Q: The target is a DUF302 domain-containing protein from the Terrabacteria group, and the binder is a 63-residue minibinder. The chains are:

Target sequence: MQFDYTVSTQKPFAEAVEAVQAALTDSGFRVQFVHDVQETLAEKGFEREPLTIIETCNAKHAHAVLAADPKIALMLPCPVVVYEQNGERFISTLKPSVIGDFYPEADIADAAAAVEKVLVAVIETAR

Starting binder sequence: SLRDENMQKLIDYKEEADRLLEEAEELEKEGGPEAMKRRQDKLNEASMNNAGVRMYFLLAAMQ

Folding the sequences together gives this model.
Amino acid sequence: MQFDYTVSTQKPFAEAVEAVQAALTDSGFRVQFVHDVQETLAEKGFEREPLTIIETCNAKHAHAVLAADPKIALMLPCPVVVYEQNGERFISTLKPSVIGDFYPEADIADAAAAVEKVLVAVIETAR
Amino acid sequence: SLRDENMQKLIDYKEEADRLLEEAEELEKEGGPEAMKRRQDKLNEASMNNAGVRMYFLLAAMQ
């Protein structure tokens, strides 16, 4: 099962993070907070290449999926991740359609597809 | 069952993330540079718990 939508970017890491935040805001998402995972791990003595998680939400989309099944709140907020691996840089998200496939009786397929379309457009804009 | 165990771990991670977000909100109300640093520490920990939720969701989905 492929649960992610992932693209590469040529933007410098900090610019990619800022571009994702700008694209999310322009698309009606609110950036709840940003987690510099490389820094968190370094404070605990672990090394890794840069990785930042952008936790984001959109009230309209959240309302639609929660109306179908409130257990979907367990899967909120939506993450967008910017990370480096072997010197290459990527922007990635968890596909909302994966959540919809897990809850088929909740009738969330249309709402999940709508969120996924926006997140894909955000990532394509930011890359 | 393994699916039920994975769902319970998912729920535990979510409850911890929500608790950490509540603590971060209180620190934001407190204000000042020390409280804002502690707020960010809580948000970072909540982010790691959110990753736990997603991991156990995927494990449960494979059951």

How does the starting design sit?

A: It lays two helices against the target. On helix 1, the binder's Arg3 packs on the target's Phe102, Leu10 on Leu74 and Leu21 on Phe33. Lys14 also packs on Leu74, and its side chain hydrogen-bonds to the backbone of the target's Ala73 and Leu76. On helix 2, Gln40 hydrogen-bonds to the backbone of the target's Val34, while Leu43, Asn44, Ser47 and Met48 cover Phe33 and His35. Arg54 forms a salt bridge with the target's Glu55, Phe57 fills a greasy patch of Met75, Ile99 and Phe102, and Leu58 meets Phe3. One blemish is the binder's Asp41, which lies near the target's Glu43, a like charge. These structures and the binding effects below are computed, not measured: plausible, but only predictions.

Q: The starting design is the first parent. What does Lys14→Ala/Leu21→Ala/Gln40→Arg do to binding?

A: It is predicted to weaken binding by a large margin, so the parent stands. Lys14 gives up its long, charged side chain, Leu21 loses most of the bulk that rests on the target's Phe33, and Gln40, bonded to the backbone of Val34, becomes a longer, charged arginine. The mutant has no trustworthy modelled pose, so its new contacts can't be read. A likely reason is that alanine is too short to replace what Lys14 and Leu21 do, though the three effects can't be separated.

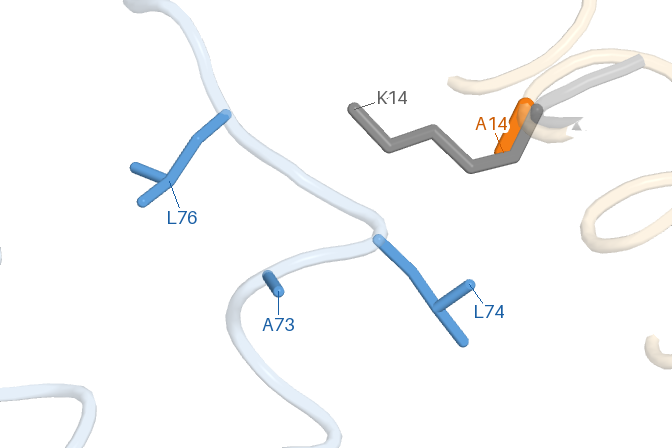
Close-up of Lys14→Ala laid onto the earlier design's pose, with the old side chain in gray, the new one in orange and the target's Ala73, Leu74 and Leu76 in blue. Dashes in these pictures mark polar contacts in a single prediction; the description keeps to bonds found in a majority of the models.

Q: In terms of binding, is the Asn44→Asp/Arg54→Tyr/Phe57→Trp mutant an improvement or a regression over the parent?

A: A regression, and a large one by prediction. In the parent, Asn44 packs on the target's His35. Arg54 pairs with Glu55, hydrogen-bonds to the backbone of Pro77 and packs on Pro79. Phe57 sits among Met75, Ile99 and Phe102. Again no reliable pose emerges. Tyrosine carries no positive charge, so the salt bridge to Glu55 cannot survive, which probably hurts; the shares of the other two substitutions are unknown.

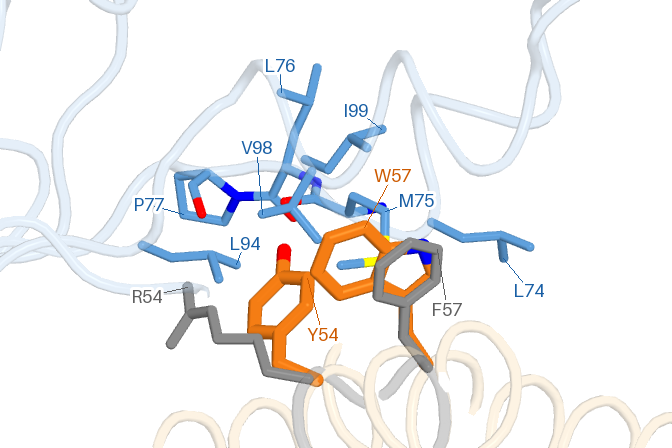
Close-up of Arg54→Tyr and Phe57→Trp laid onto the earlier design's pose, near the target's Leu74, Met75, Leu76, Pro77, Leu94, Val98 and Ile99.

Q: What happens to binding in the Lys14→Trp/Phe57→Met/Leu58→Trp mutant?

A: It likely goes down, and far. Tryptophan at 14 is bulky and lacks lysine's charge, methionine at 57 loses the aromatic ring that faced the target's Met75, Ile99 and Phe102, and tryptophan at 58 is much larger than the leucine that met Phe3. With no dependable pose, the contacts can't say which matters most. One inference is that these sites are sensitive to size and shape, not just greasiness.

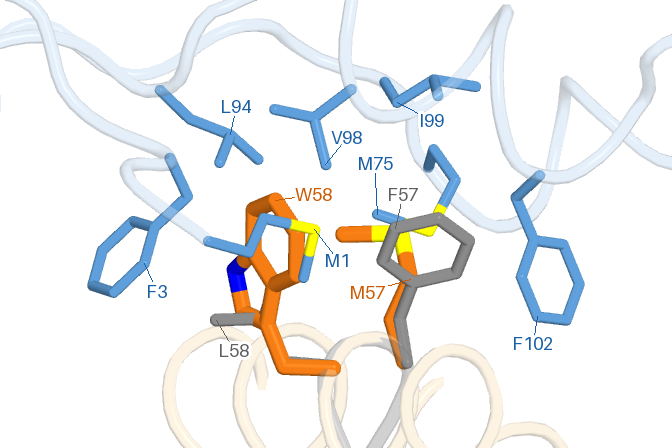
Close-up of Phe57→Met and Leu58→Trp laid onto the earlier design's pose, near the target's Met1, Phe3, Met75, Leu94, Val98, Ile99 and Phe102.

Q: What does Glu15→Ala/Glu23→Leu do to binding?

A: It is predicted to strengthen binding, so both substitutions are carried into a new parent. Both positions are on helix 1, and neither has a steady target contact before or after. The one change at the interface is that the binder's Arg54 now also packs on the target's Leu94. The contacts don't really explain the gain. Removing two negative charges may help indirectly, but that is a guess.

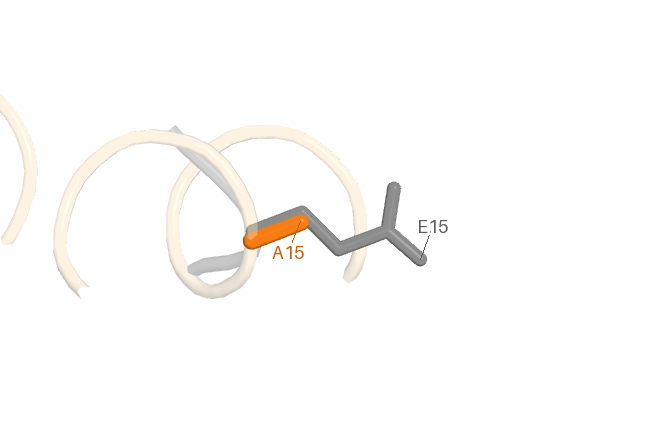
Close-up of Glu15→Ala, with no target residue close enough to be drawn.

Q: In terms of binding, is the Asn6→Tyr/Asp18→Asn/Asn50→Leu mutant an improvement or a regression over the parent?

A: An improvement, by prediction, and all three substitutions join the parent. Tyr6 and Asn18, on helix 1, touch nothing steadily, just like the residues they replace. On helix 2, Asn50 only grazed the target's Phe33, Glu55 and Pro77, whereas Leu50 packs properly on Glu55 and Pro77. Lys14 gains a hydrogen bond to the backbone of Ala73, while Ser47 loses its packing on Phe33. Greasy leucine plausibly suits Pro77 better than polar asparagine, but its share of the gain isn't isolated.

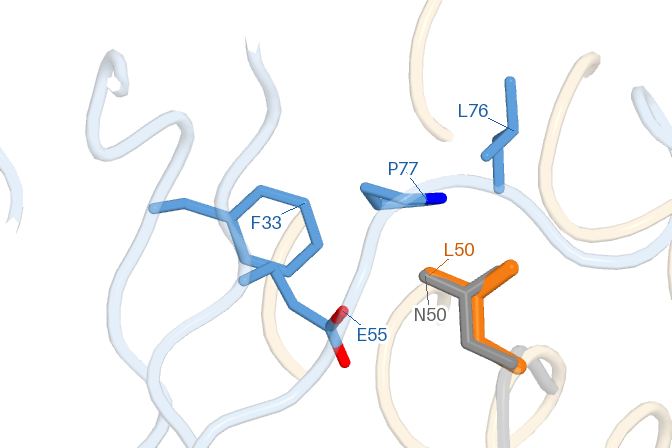
Close-up of Asn50→Leu, near the target's Phe33, Glu55, Leu76 and Pro77.

Q: What happens to binding in the Met7→Arg/Leu58→Phe/Ala60→Glu mutant?

A: It likely goes down, by a wide margin, and the parent is kept. There, Met7 packs on the target's Phe102, Leu58 packs on Phe3, and Ala60 lightly grazes Phe102. The mutant's pose can't be trusted. The likely trouble is placing two charged side chains, Arg7 and Glu60, around a greasy phenylalanine, although the bulkier Phe58 could contribute too.

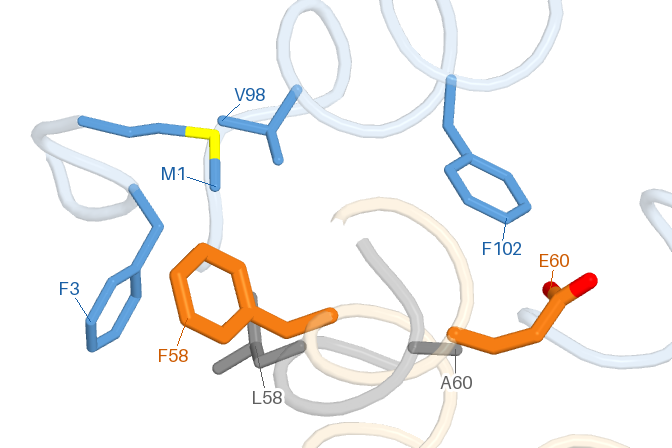
Close-up of Leu58→Phe and Ala60→Glu laid onto the earlier design's pose, near the target's Met1, Phe3, Val98 and Phe102.

Q: What does Leu10→Ala/Leu23→Glu/Leu58→Met do to binding? The middle substitution restores the starting residue.

A: It is predicted to weaken binding, plainly though not drastically, so the parent is unchanged. This time the pose is readable. Ala10 hardly reaches the target's Leu74, where Leu10 packed firmly. Met58 leaves Phe3 for Phe102, while Arg3 and Phe57 both lose their hold on Phe102, and Phe57 also loses Val98. New packing by Ser47 on Phe33, Val53 on Leu74 and Arg54 on Met75 doesn't make up for it. Lost greasy contact is the probable cause; position 23 still touches nothing.

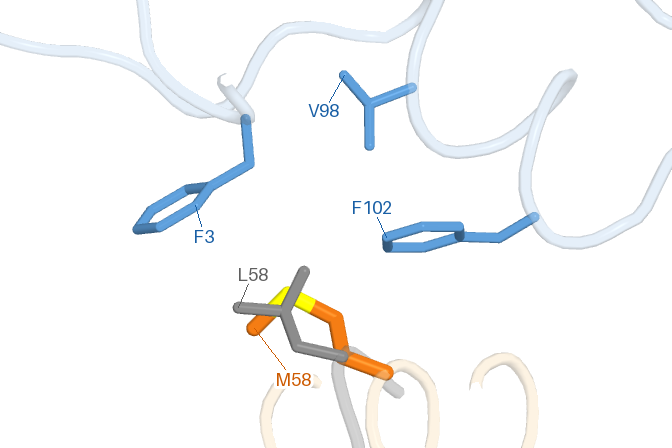
Close-up of Leu58→Met, near the target's Phe3, Val98 and Phe102.

Q: In terms of binding, is the Leu21→Met/Val53→Thr/Met62→Gln mutant an improvement or a regression over the parent?

A: An improvement, as modelled, and the three substitutions are carried forward. Met21 still packs on the target's Phe33, and Thr53 grazes Leu74 and Met75 just as Val53 did. Gln62, near the end of helix 2, packs on Phe3, where Met62 had no steady contact. Lys14 loses its bond to the backbone of Ala73 but keeps the one to Leu76. The new Phe3 contact may help, though the trial can't assign the credit.

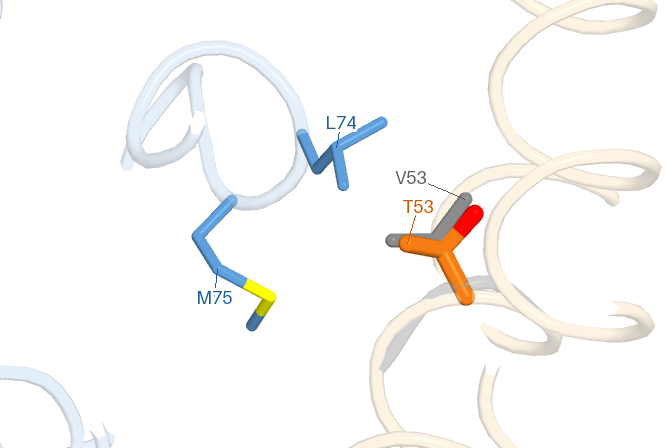
Close-up of Val53→Thr, near the target's Leu74 and Met75.

Q: What happens to binding in the Lys14→Gln/Leu50→Ile mutant?

A: It likely goes down, a long way, and the parent stays. Gln14 still packs on the target's Leu74, but its hydrogen bond moves from the backbone of Leu76 to that of Ala73. Ile50 merely grazes Phe33, Glu55 and Pro77, where Leu50 packed on the last two, and Gln62 lets go of Phe3. Weaker packing at 50 is a reasonable suspect, yet these modest shifts don't fully explain so large a drop.

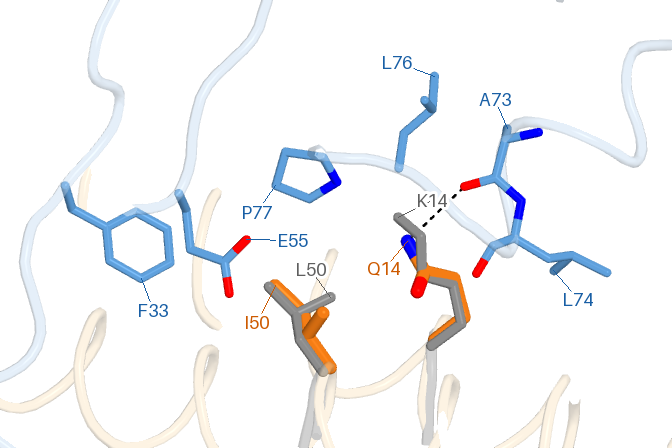
Close-up of Leu50→Ile and Lys14→Gln, near the target's Phe33, Glu55, Ala73, Leu74, Leu76 and Pro77.

Q: What does Lys14→Arg/Asn44→Trp/Phe57→Tyr do to binding?

A: It is predicted to weaken binding greatly, leaving the parent in place. Arg14 keeps the positive charge but is a larger group, Trp44 is far bulkier than the asparagine on the target's His35, and Tyr57 adds a polar hydroxyl where Phe57 packs on Met75, Val98, Ile99 and Phe102. No confident arrangement is predicted. That hydroxyl is probably unwelcome in greasy surroundings, but Trp44 or Arg14 could be as much to blame.

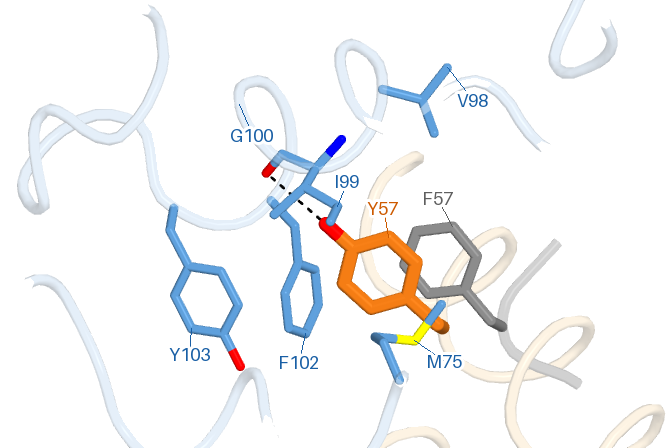
Close-up of Phe57→Tyr, near the target's Met75, Val98, Ile99, Gly100, Phe102 and Tyr103.

Q: In terms of binding, is the Leu43→Met/Ser47→Ala/Gln62→Asn mutant an improvement or a regression over the parent?

A: A regression, and a large one in the predictions. The parent's Leu43 packs on the target's Phe33, Ser47 packs on His35 and hydrogen-bonds with it, and Gln62 packs on Phe3. Alanine has no hydroxyl, so the bond to His35 must go, which is a likely part of the loss. Asn62 is also shorter than glutamine. The pose is too uncertain to show more.

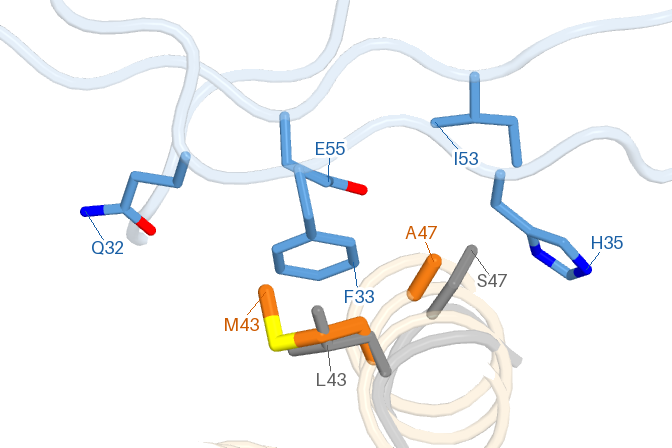
Close-up of Ser47→Ala and Leu43→Met laid onto the earlier design's pose, near the target's Gln32, Phe33, His35, Ile53 and Glu55.

Q: What happens to binding in the Arg3→Gln/Met7→Ala/Leu43→Arg mutant?

A: It likely goes down, clearly but less steeply, and the parent holds. Gln3 and Ala7 both lose the target's Phe102, which Arg3 and Met7 had covered. Arg43 keeps its packing on Phe33 and adds a hydrogen bond to the backbone of Gln32. Elsewhere, Phe57 loses Val98 and Gln62 loses Phe3. The thinner cover over Phe102 seems the likeliest reason, since position 43 actually gains a contact.

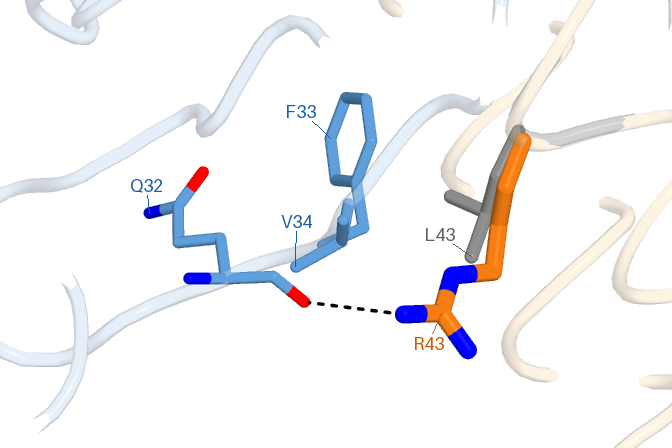
Close-up of Leu43→Arg, near the target's Gln32, Phe33 and Val34.

Q: What does Leu50→Ile/Ala60→Pro do to binding?

A: It is predicted to weaken binding severely, so nothing is carried forward. In the parent, Leu50 packs on the target's Glu55 and Pro77, and Ala60 packs on Phe102. No reliable pose comes back. Proline generally disrupts a helix when placed within one, and position 60 is in helix 2, so it is a strong suspect. Isoleucine at 50 may add to the harm.

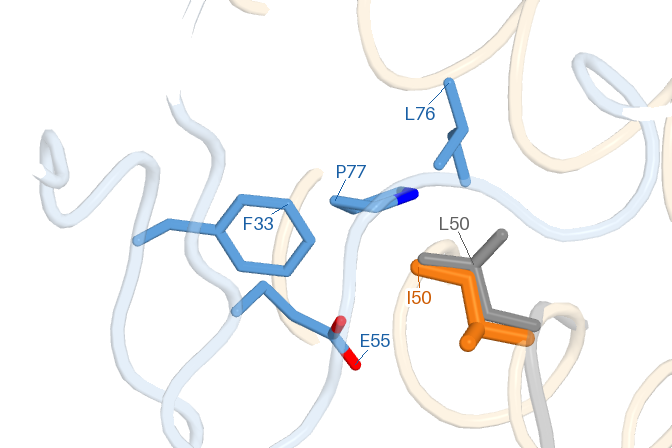
Close-up of Leu50→Ile laid onto the earlier design's pose, near the target's Phe33, Glu55, Leu76 and Pro77.

Q: In terms of binding, is the Asn44→Asp/Arg54→Asn/Gln62→Glu mutant an improvement or a regression over the parent?

A: A regression, again large and again only predicted. Asn54 is short and uncharged, so it can't keep Arg54's salt bridge with the target's Glu55. Asp44 replaces the asparagine on His35, and Glu62 replaces the glutamine on Phe3, each adding a negative charge. The lost salt bridge is the simplest explanation, but there is no trustworthy pose to test it against.

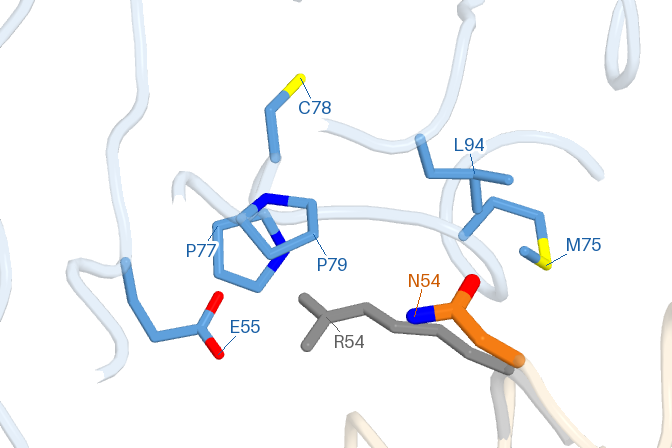
Close-up of Arg54→Asn laid onto the earlier design's pose, near the target's Glu55, Met75, Pro77, Cys78, Pro79 and Leu94.

Q: What happens to binding in the Gln40→Glu/Asn44→Thr/Leu58→Met mutant?

A: It likely goes down, by a plain margin, and the parent remains. Glu40 only grazes the target's Phe33 and loses Gln40's hydrogen bond to the backbone of Val34. Thr44 spreads over Phe33, His35 and Thr40, and Met58 stays on Phe3. Phe57 and Ala61 also reach Phe3, and Ser47 bonds with Glu55, while Leu50 loses its packing on Glu55. Since contacts are mostly gained, the lost bond at 40 is a tentative explanation at best.

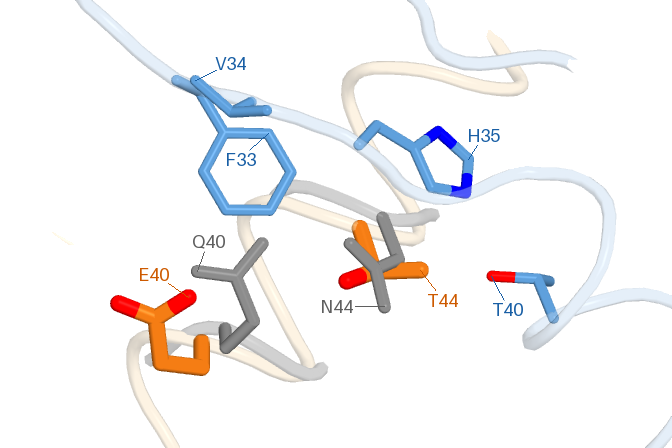
Close-up of Asn44→Thr and Gln40→Glu, near the target's Phe33, Val34, His35 and Thr40.

Q: What does Ile11→Val/Asn44→Arg/Ala61→Phe do to binding?

A: It is predicted to weaken binding, plainly. Val11 still packs on the target's Leu74. Arg44 packs on Phe33 and His35 and forms a salt bridge with Glu43, and Phe61 spreads over Met1, Phe3, Val98, Asp101 and Phe102. Ser47 gains a bond with Glu55, but Gln40 loses its bond to the backbone of Val34. Larger side chains may disturb their neighbours enough to cancel what they add, though the contacts don't prove it.

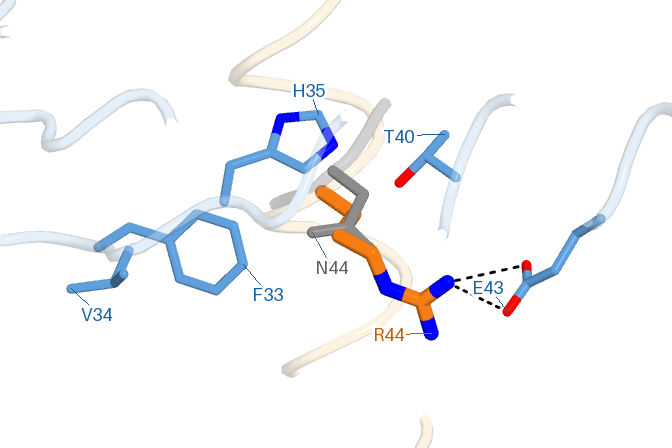
Close-up of Asn44→Arg, near the target's Phe33, Val34, His35, Thr40 and Glu43.

Q: Which design ends up as the best?

A: The parent that came out of Leu21→Met/Val53→Thr/Met62→Gln. It also carries Glu15→Ala, Glu23→Leu, Asn6→Tyr, Asp18→Asn and Asn50→Leu, and its predicted binding is far better than the starting design's.

Final binder sequence: SLRDEYMQKLIDYKAEANRLMELAEELEKEGGPEAMKRRQDKLNEASMNLAGTRMYFLLAAQQ

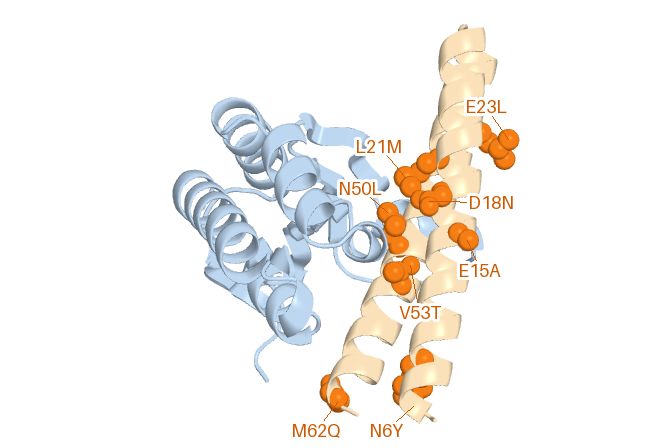
The whole final complex, with the target in pale blue, the binder in pale orange and the side chains that differ from the start as orange spheres.

Q: So what does this target want from a binder?

A: The predictions favor a greasy, closely fitted core with a few well-placed polar anchors. Phe57 is central, against the target's Met75, Val98, Ile99 and Phe102; every mutant with tryptophan, methionine or tyrosine there falls far, always alongside other changes. Around it, Met7 and small Ala60 and Ala61 suit Phe102, Leu10 suits Leu74, and Leu58 suits Phe3. Leucine at 50 suits Pro77, and both mutants with isoleucine there do much worse.

Among the anchors, Arg54 offers the positive charge that the target's Glu55 calls for. Lys14 combines reach with a bond to the target's backbone, and alanine, tryptophan, glutamine and arginine all appear in mutants that fall far. Gln40 bonds to the backbone of Val34, and Ser47 bonds with His35. Asn44 is best left alone: aspartate, tryptophan, threonine and arginine all feature in losing mutants, even where contacts increase.

What to avoid is charge beside Phe102, proline within helix 2, and bulk added merely to touch more surface. Position 21 tolerates leucine or methionine on Phe33. Away from the interface, trimming negative charge on helix 1 accompanies gains, but since the substitutions were tried in groups, most of these lessons are leanings, not proofs.